Exploring a nanobody's interface with the copper chaperone CopZ

The target is the copper chaperone CopZ from Aquamicrobium aerolatum: MEISLNIEGMTCGGCKAAVERILLAQPGISMASVDLANGSAIVTAGTGTAPQTVADALTAAGYTARVQN

The starting nanobody, numbered sequentially along its chain, is: QVQLVETGGGSVQAGDSLTLSCAASERTSSFVAMGWYRQVPGKEREPVAALFPKGSVINYADSVEGRFTISRDNAKNTMYLRMSSLKPEDTAVYYCAALRIISKDYFDEYWGQGTQVTVSS

All structures and outcomes here are computed predictions, and none has been measured.

What happens with F to L at position 52 of the nanobody? This CDR2 residue rests against the target's Q26 and A57. Predicted binding is far weaker than for the starting design. The variant cannot be placed reliably on CopZ, which suggests that leucine is a poor substitute for the broad aromatic ring.

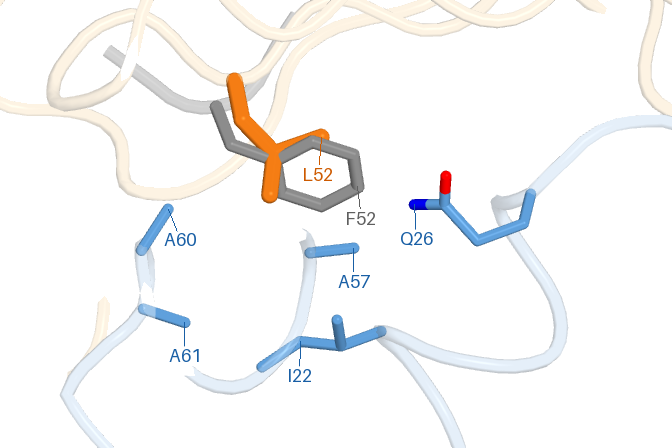
F to L at position 52, with the old side chain in gray, the new one in orange, and target residues I22, Q26, A57, A60 and A61 in blue. Each close-up shows one of several predicted models, with close polar atoms joined by dashes; the discussion ignores those that don't recur across predictions.

Does Y to R at position 106 matter? This CDR3 tyrosine has no consistent contact with CopZ. The variant scores about level with the starting design. Arginine finds no steady partner either, which probably explains the tie.

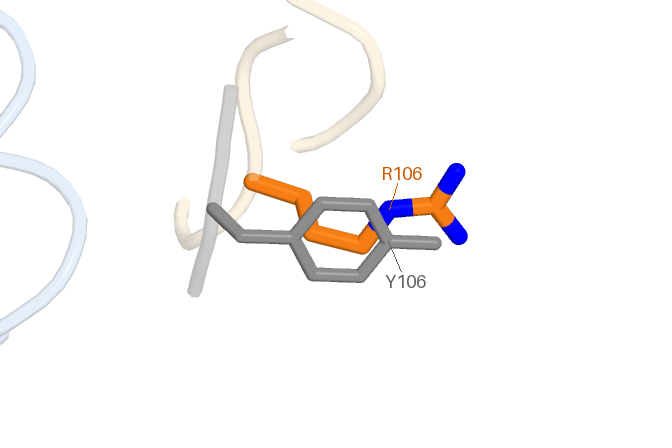
Y to R at position 106, with no target residue close enough to draw.

How about E to H at position 109? The CDR3 glutamate lies against the target's R21 and forms a salt bridge with it. This step scores far below the starting design. No dependable binding arrangement emerges, plausibly because a mostly neutral histidine cannot replace the negative charge that pairs with arginine.

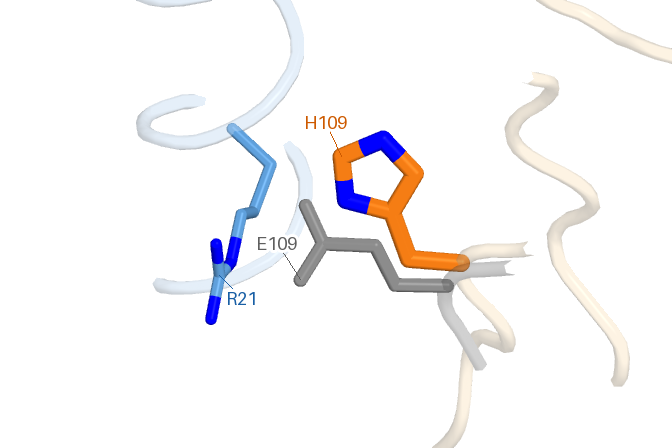
E to H at position 109, beside the target's R21.

What does V to L at position 57 do? This CDR2 valine sits against the target's helical residues D56 and A57. The replacement is predicted to impair binding, so the starting design stays. Leucine touches the same residues, and the contacts alone do not explain the loss.

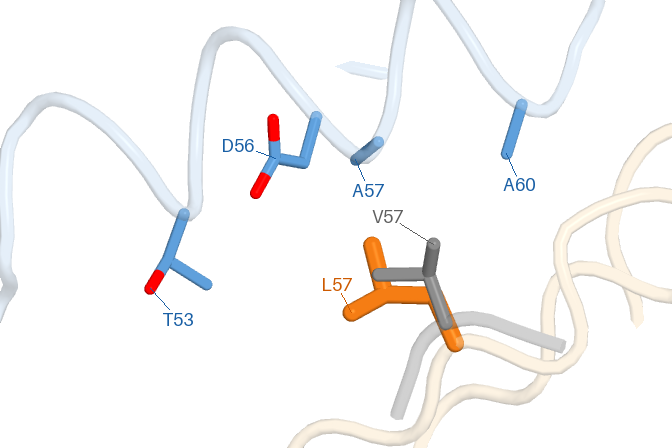
V to L at position 57, with the target's T53, D56, A57 and A60.

What follows from D to G at position 105? The CDR3 aspartate only grazes the target's C12 and G14. Predicted binding is stronger, and this becomes the best design so far. Glycine itself makes only faint contacts, but the nanobody's K104 gains a backbone hydrogen bond to the target's G14, and its Y106 settles against the target's G13 and G14. Elsewhere, its E109 loses some packing against CopZ. Glycine's flexibility and lack of a side chain may let the loop fit more closely.

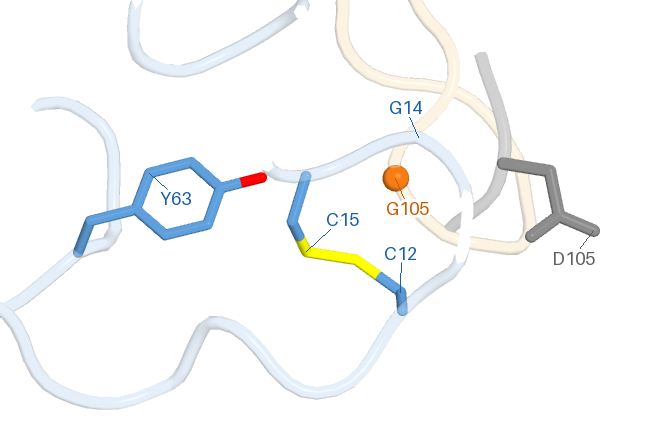
D to G at position 105, with the old binder laid onto the new pose near the target's C12, G14, C15 and Y63.

With G105 in place, what comes of K to R at position 104? The lysine's backbone hydrogen bonds to the backbone of the target's G13 and G14. Predicted binding is essentially unchanged, and lysine stays. Arginine makes the same bonds, as expected when the side chain takes no part in them.

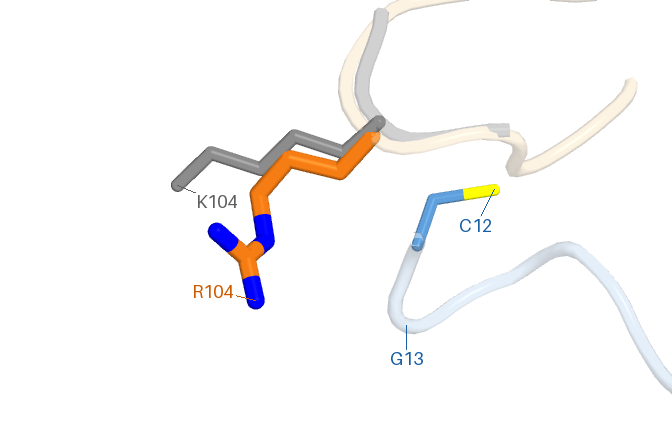
K to R at position 104, near the target's C12 and G13.

And K to R at position 54? This CDR2 lysine just brushes the target's A60. The variant scores alongside the best design so far and is not kept. Arginine's contact is equally slight, so the position seems peripheral.

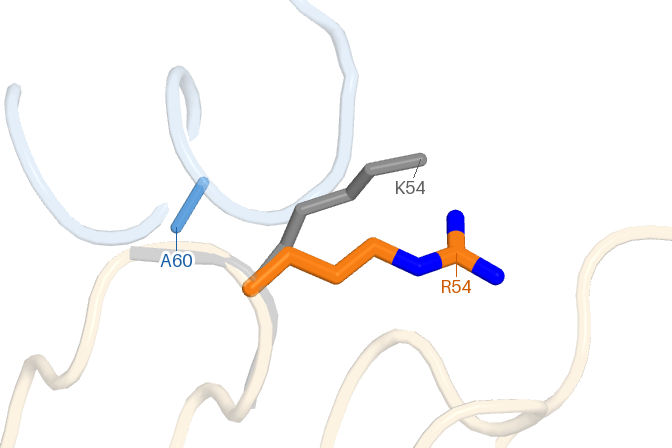
K to R at position 54, beside the target's A60.

What is the effect of F to A at position 107? The CDR3 ring lies across A17, A18 and R21 on a target helix. Predicted binding is weaker. Alanine reaches only A18 of these, and the lost nonpolar surface is a likely cause.

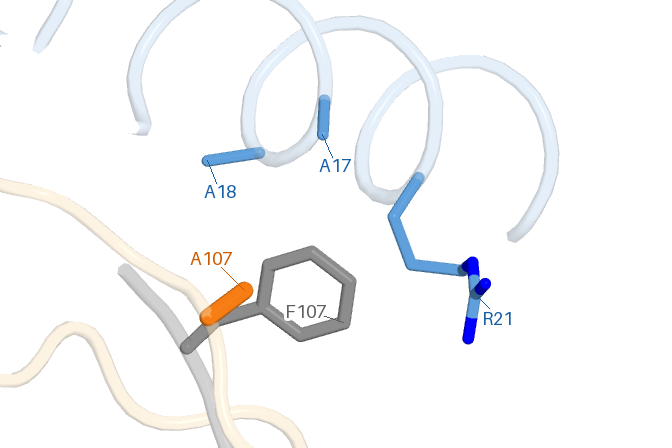
F to A at position 107, with the target's A17, A18 and R21.

How does N to D at position 59 fare? This CDR2 asparagine, hydrogen bonded to the target's Q26 at the start, now lightly touches the target's Q26, P27 and T53. The variant scores far below the best design so far. Its placement on CopZ becomes uncertain. Aspartate has nearly the same shape, so the added charge or the lost hydrogen bond donor may be responsible.

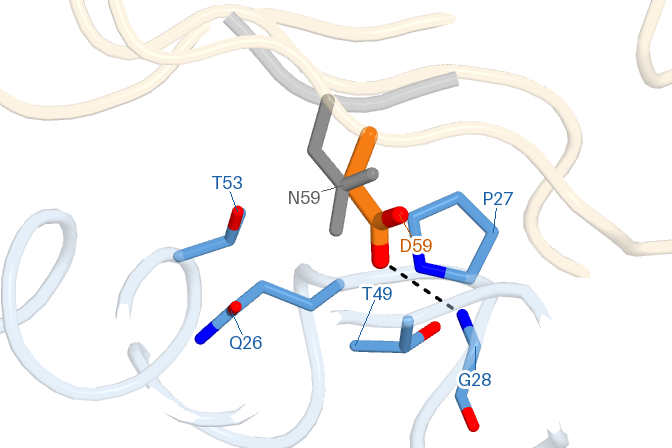
N to D at position 59, with the target's Q26, P27, G28, T49 and T53.

What about F to V at position 107? The phenylalanine still spans the target's A17, A18 and R21. Predicted binding holds about steady, and phenylalanine is retained. Valine, like alanine, touches only the target's A18, so the contacts do not account for their different outcomes. Perhaps valine's extra bulk covers enough of the helix.

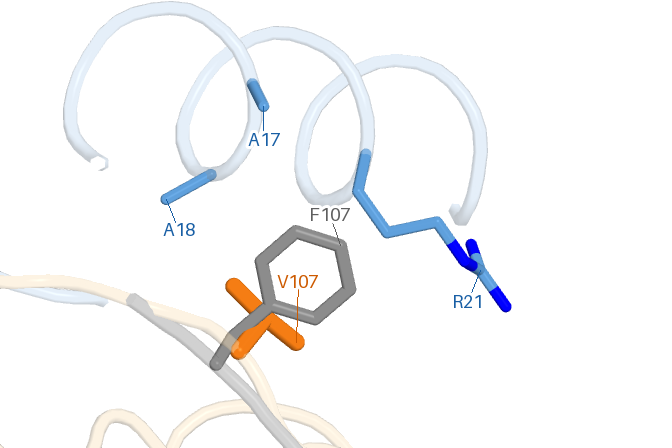
F to V at position 107, with the target's A17, A18 and R21.

Where does F to K at position 52 lead? The ring leans on the target's Q26 and A57. This replacement is predicted to impair binding severely. As with leucine, no reliable complex emerges, suggesting that the site favors a large, flat, nonpolar side chain.

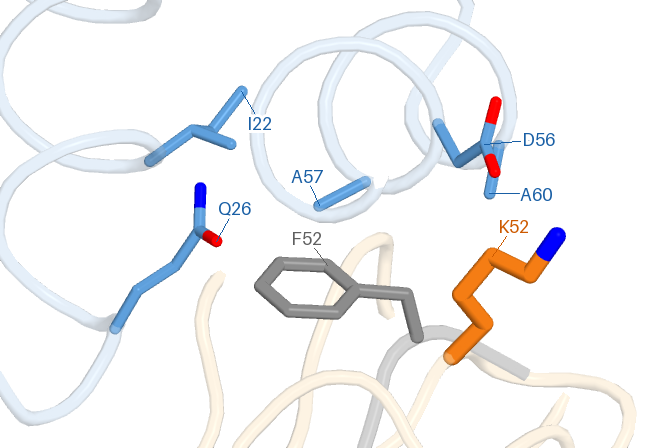
F to K at position 52, laid onto the earlier design's pose near the target's I22, Q26, D56, A57 and A60.

Does A to V at position 33 make a difference? This CDR1 alanine has no stable contact with CopZ. The variant scores above the best design so far and takes its place, carrying both V33 and G105. Valine reaches the target's A25, while the nanobody's F52 gains contact with the target's I22 and its E109 again lies against the target's R21. The added methyl groups probably fill a small gap.

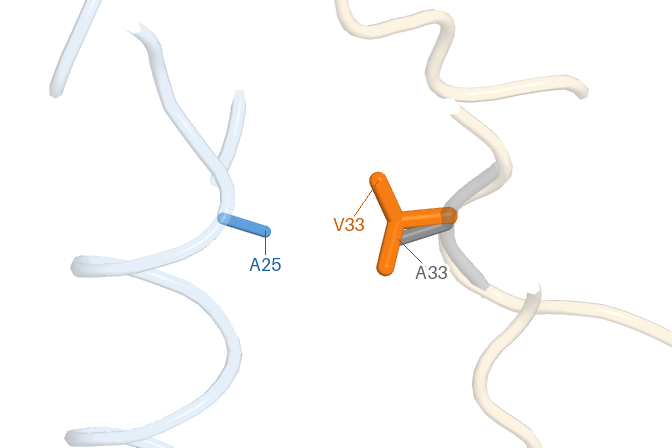
A to V at position 33, beside the target's A25.

In this new setting, what does K to R at position 54 do? The lysine still skims the target's A60. Predicted binding hardly moves, and lysine remains. Arginine again makes only a glancing contact, apparently too little to matter.

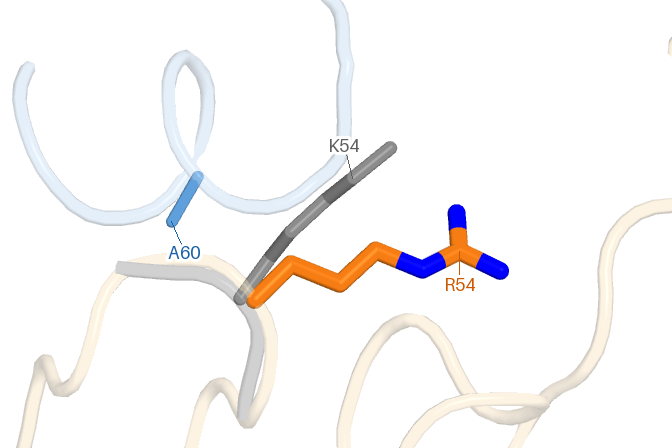
K to R at position 54, near the target's A60.

What happens with V to N at position 32? This CDR1 valine nestles against the target's I22 and A61. The step scores below the best design so far. Asparagine keeps contact with A61 and hydrogen bonds to its backbone, but loses I22. Other contacts shift too: the nanobody's V33 trades the target's A25 for I22, and its K104 loses the bond to the target's G13. The new hydrogen bond seems not to repay the disturbed nonpolar packing.

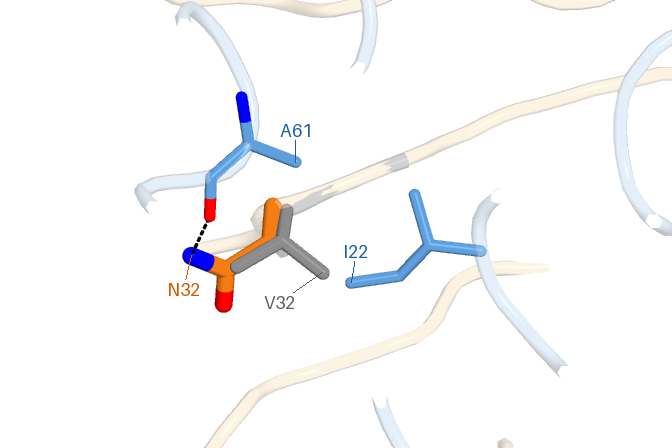
V to N at position 32, with the target's I22 and A61.

With V33 present, how does K to R at position 104 fare? The lysine's backbone is still bonded to the target's G13 and G14. The variant scores about the same as the best design so far and is set aside. Those bonds persist, again suggesting that the backbone does the work.

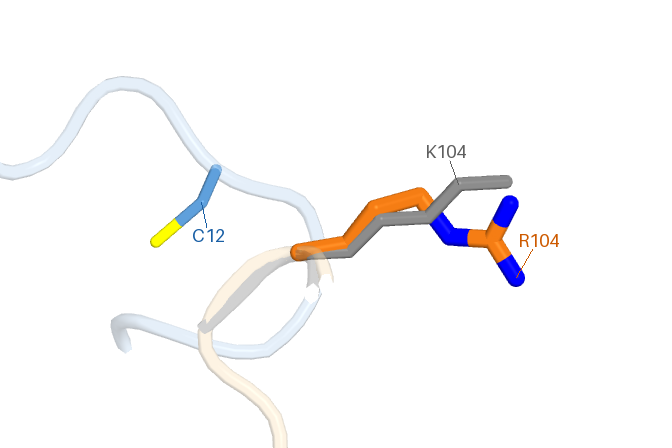
K to R at position 104, near the target's C12.

What comes of L to I at position 99? This CDR3 leucine touches the target's R21 and I22. The replacement is predicted to improve binding and is kept. Of those partners, isoleucine retains only R21, so the contacts do not explain the gain. Branching nearer the backbone may help steady the base of the loop.

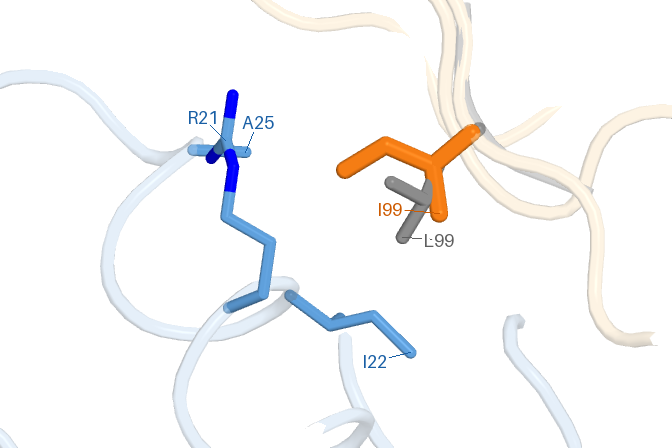
L to I at position 99, with the target's R21, I22 and A25.

The best design overall combines A to V at position 33, L to I at position 99 and D to G at position 105. It scores far above the starting design, and its interface is predicted with confidence. Its sequence is: QVQLVETGGGSVQAGDSLTLSCAASERTSSFVVMGWYRQVPGKEREPVAALFPKGSVINYADSVEGRFTISRDNAKNTMYLRMSSLKPEDTAVYYCAAIRIISKGYFDEYWGQGTQVTVSS

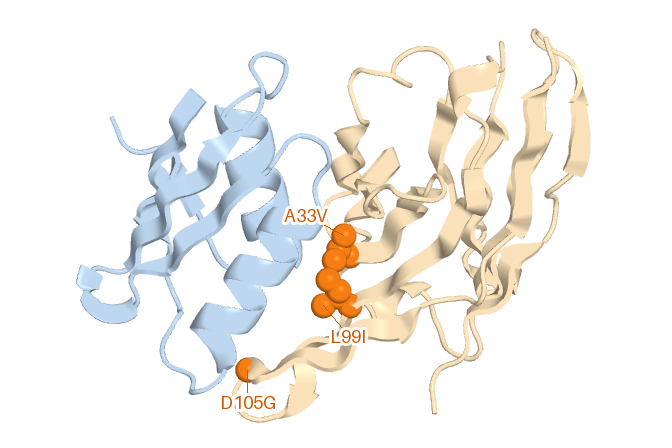
The whole final complex, with CopZ in pale blue, the nanobody in pale orange and the changed side chains as orange spheres.

The predictions favor a binder that covers CopZ's helices with well-fitted nonpolar side chains. That means an aromatic ring at nanobody position 52, against the target's I22, Q26, A57 and A61, along with valines at 32, 33 and 57 and isoleucine at 99. Position 107 accepts phenylalanine or valine. Among polar contacts, they favor glutamate at 109, which joins the nanobody's Y37 in holding the target's R21, and a neutral asparagine at 59 facing the target's Q26. Glycine at 105 appears to help CDR3 meet the backbone of the target's G13 and G14.

The replacements to avoid most, by these predictions, are leucine or lysine at 52, histidine at 109 and aspartate at 59. Asparagine at 32, leucine at 57 and alanine at 107 carry smaller but clear costs, while arginine at 54, 104 or 106 offers no predicted advantage in the designs tried.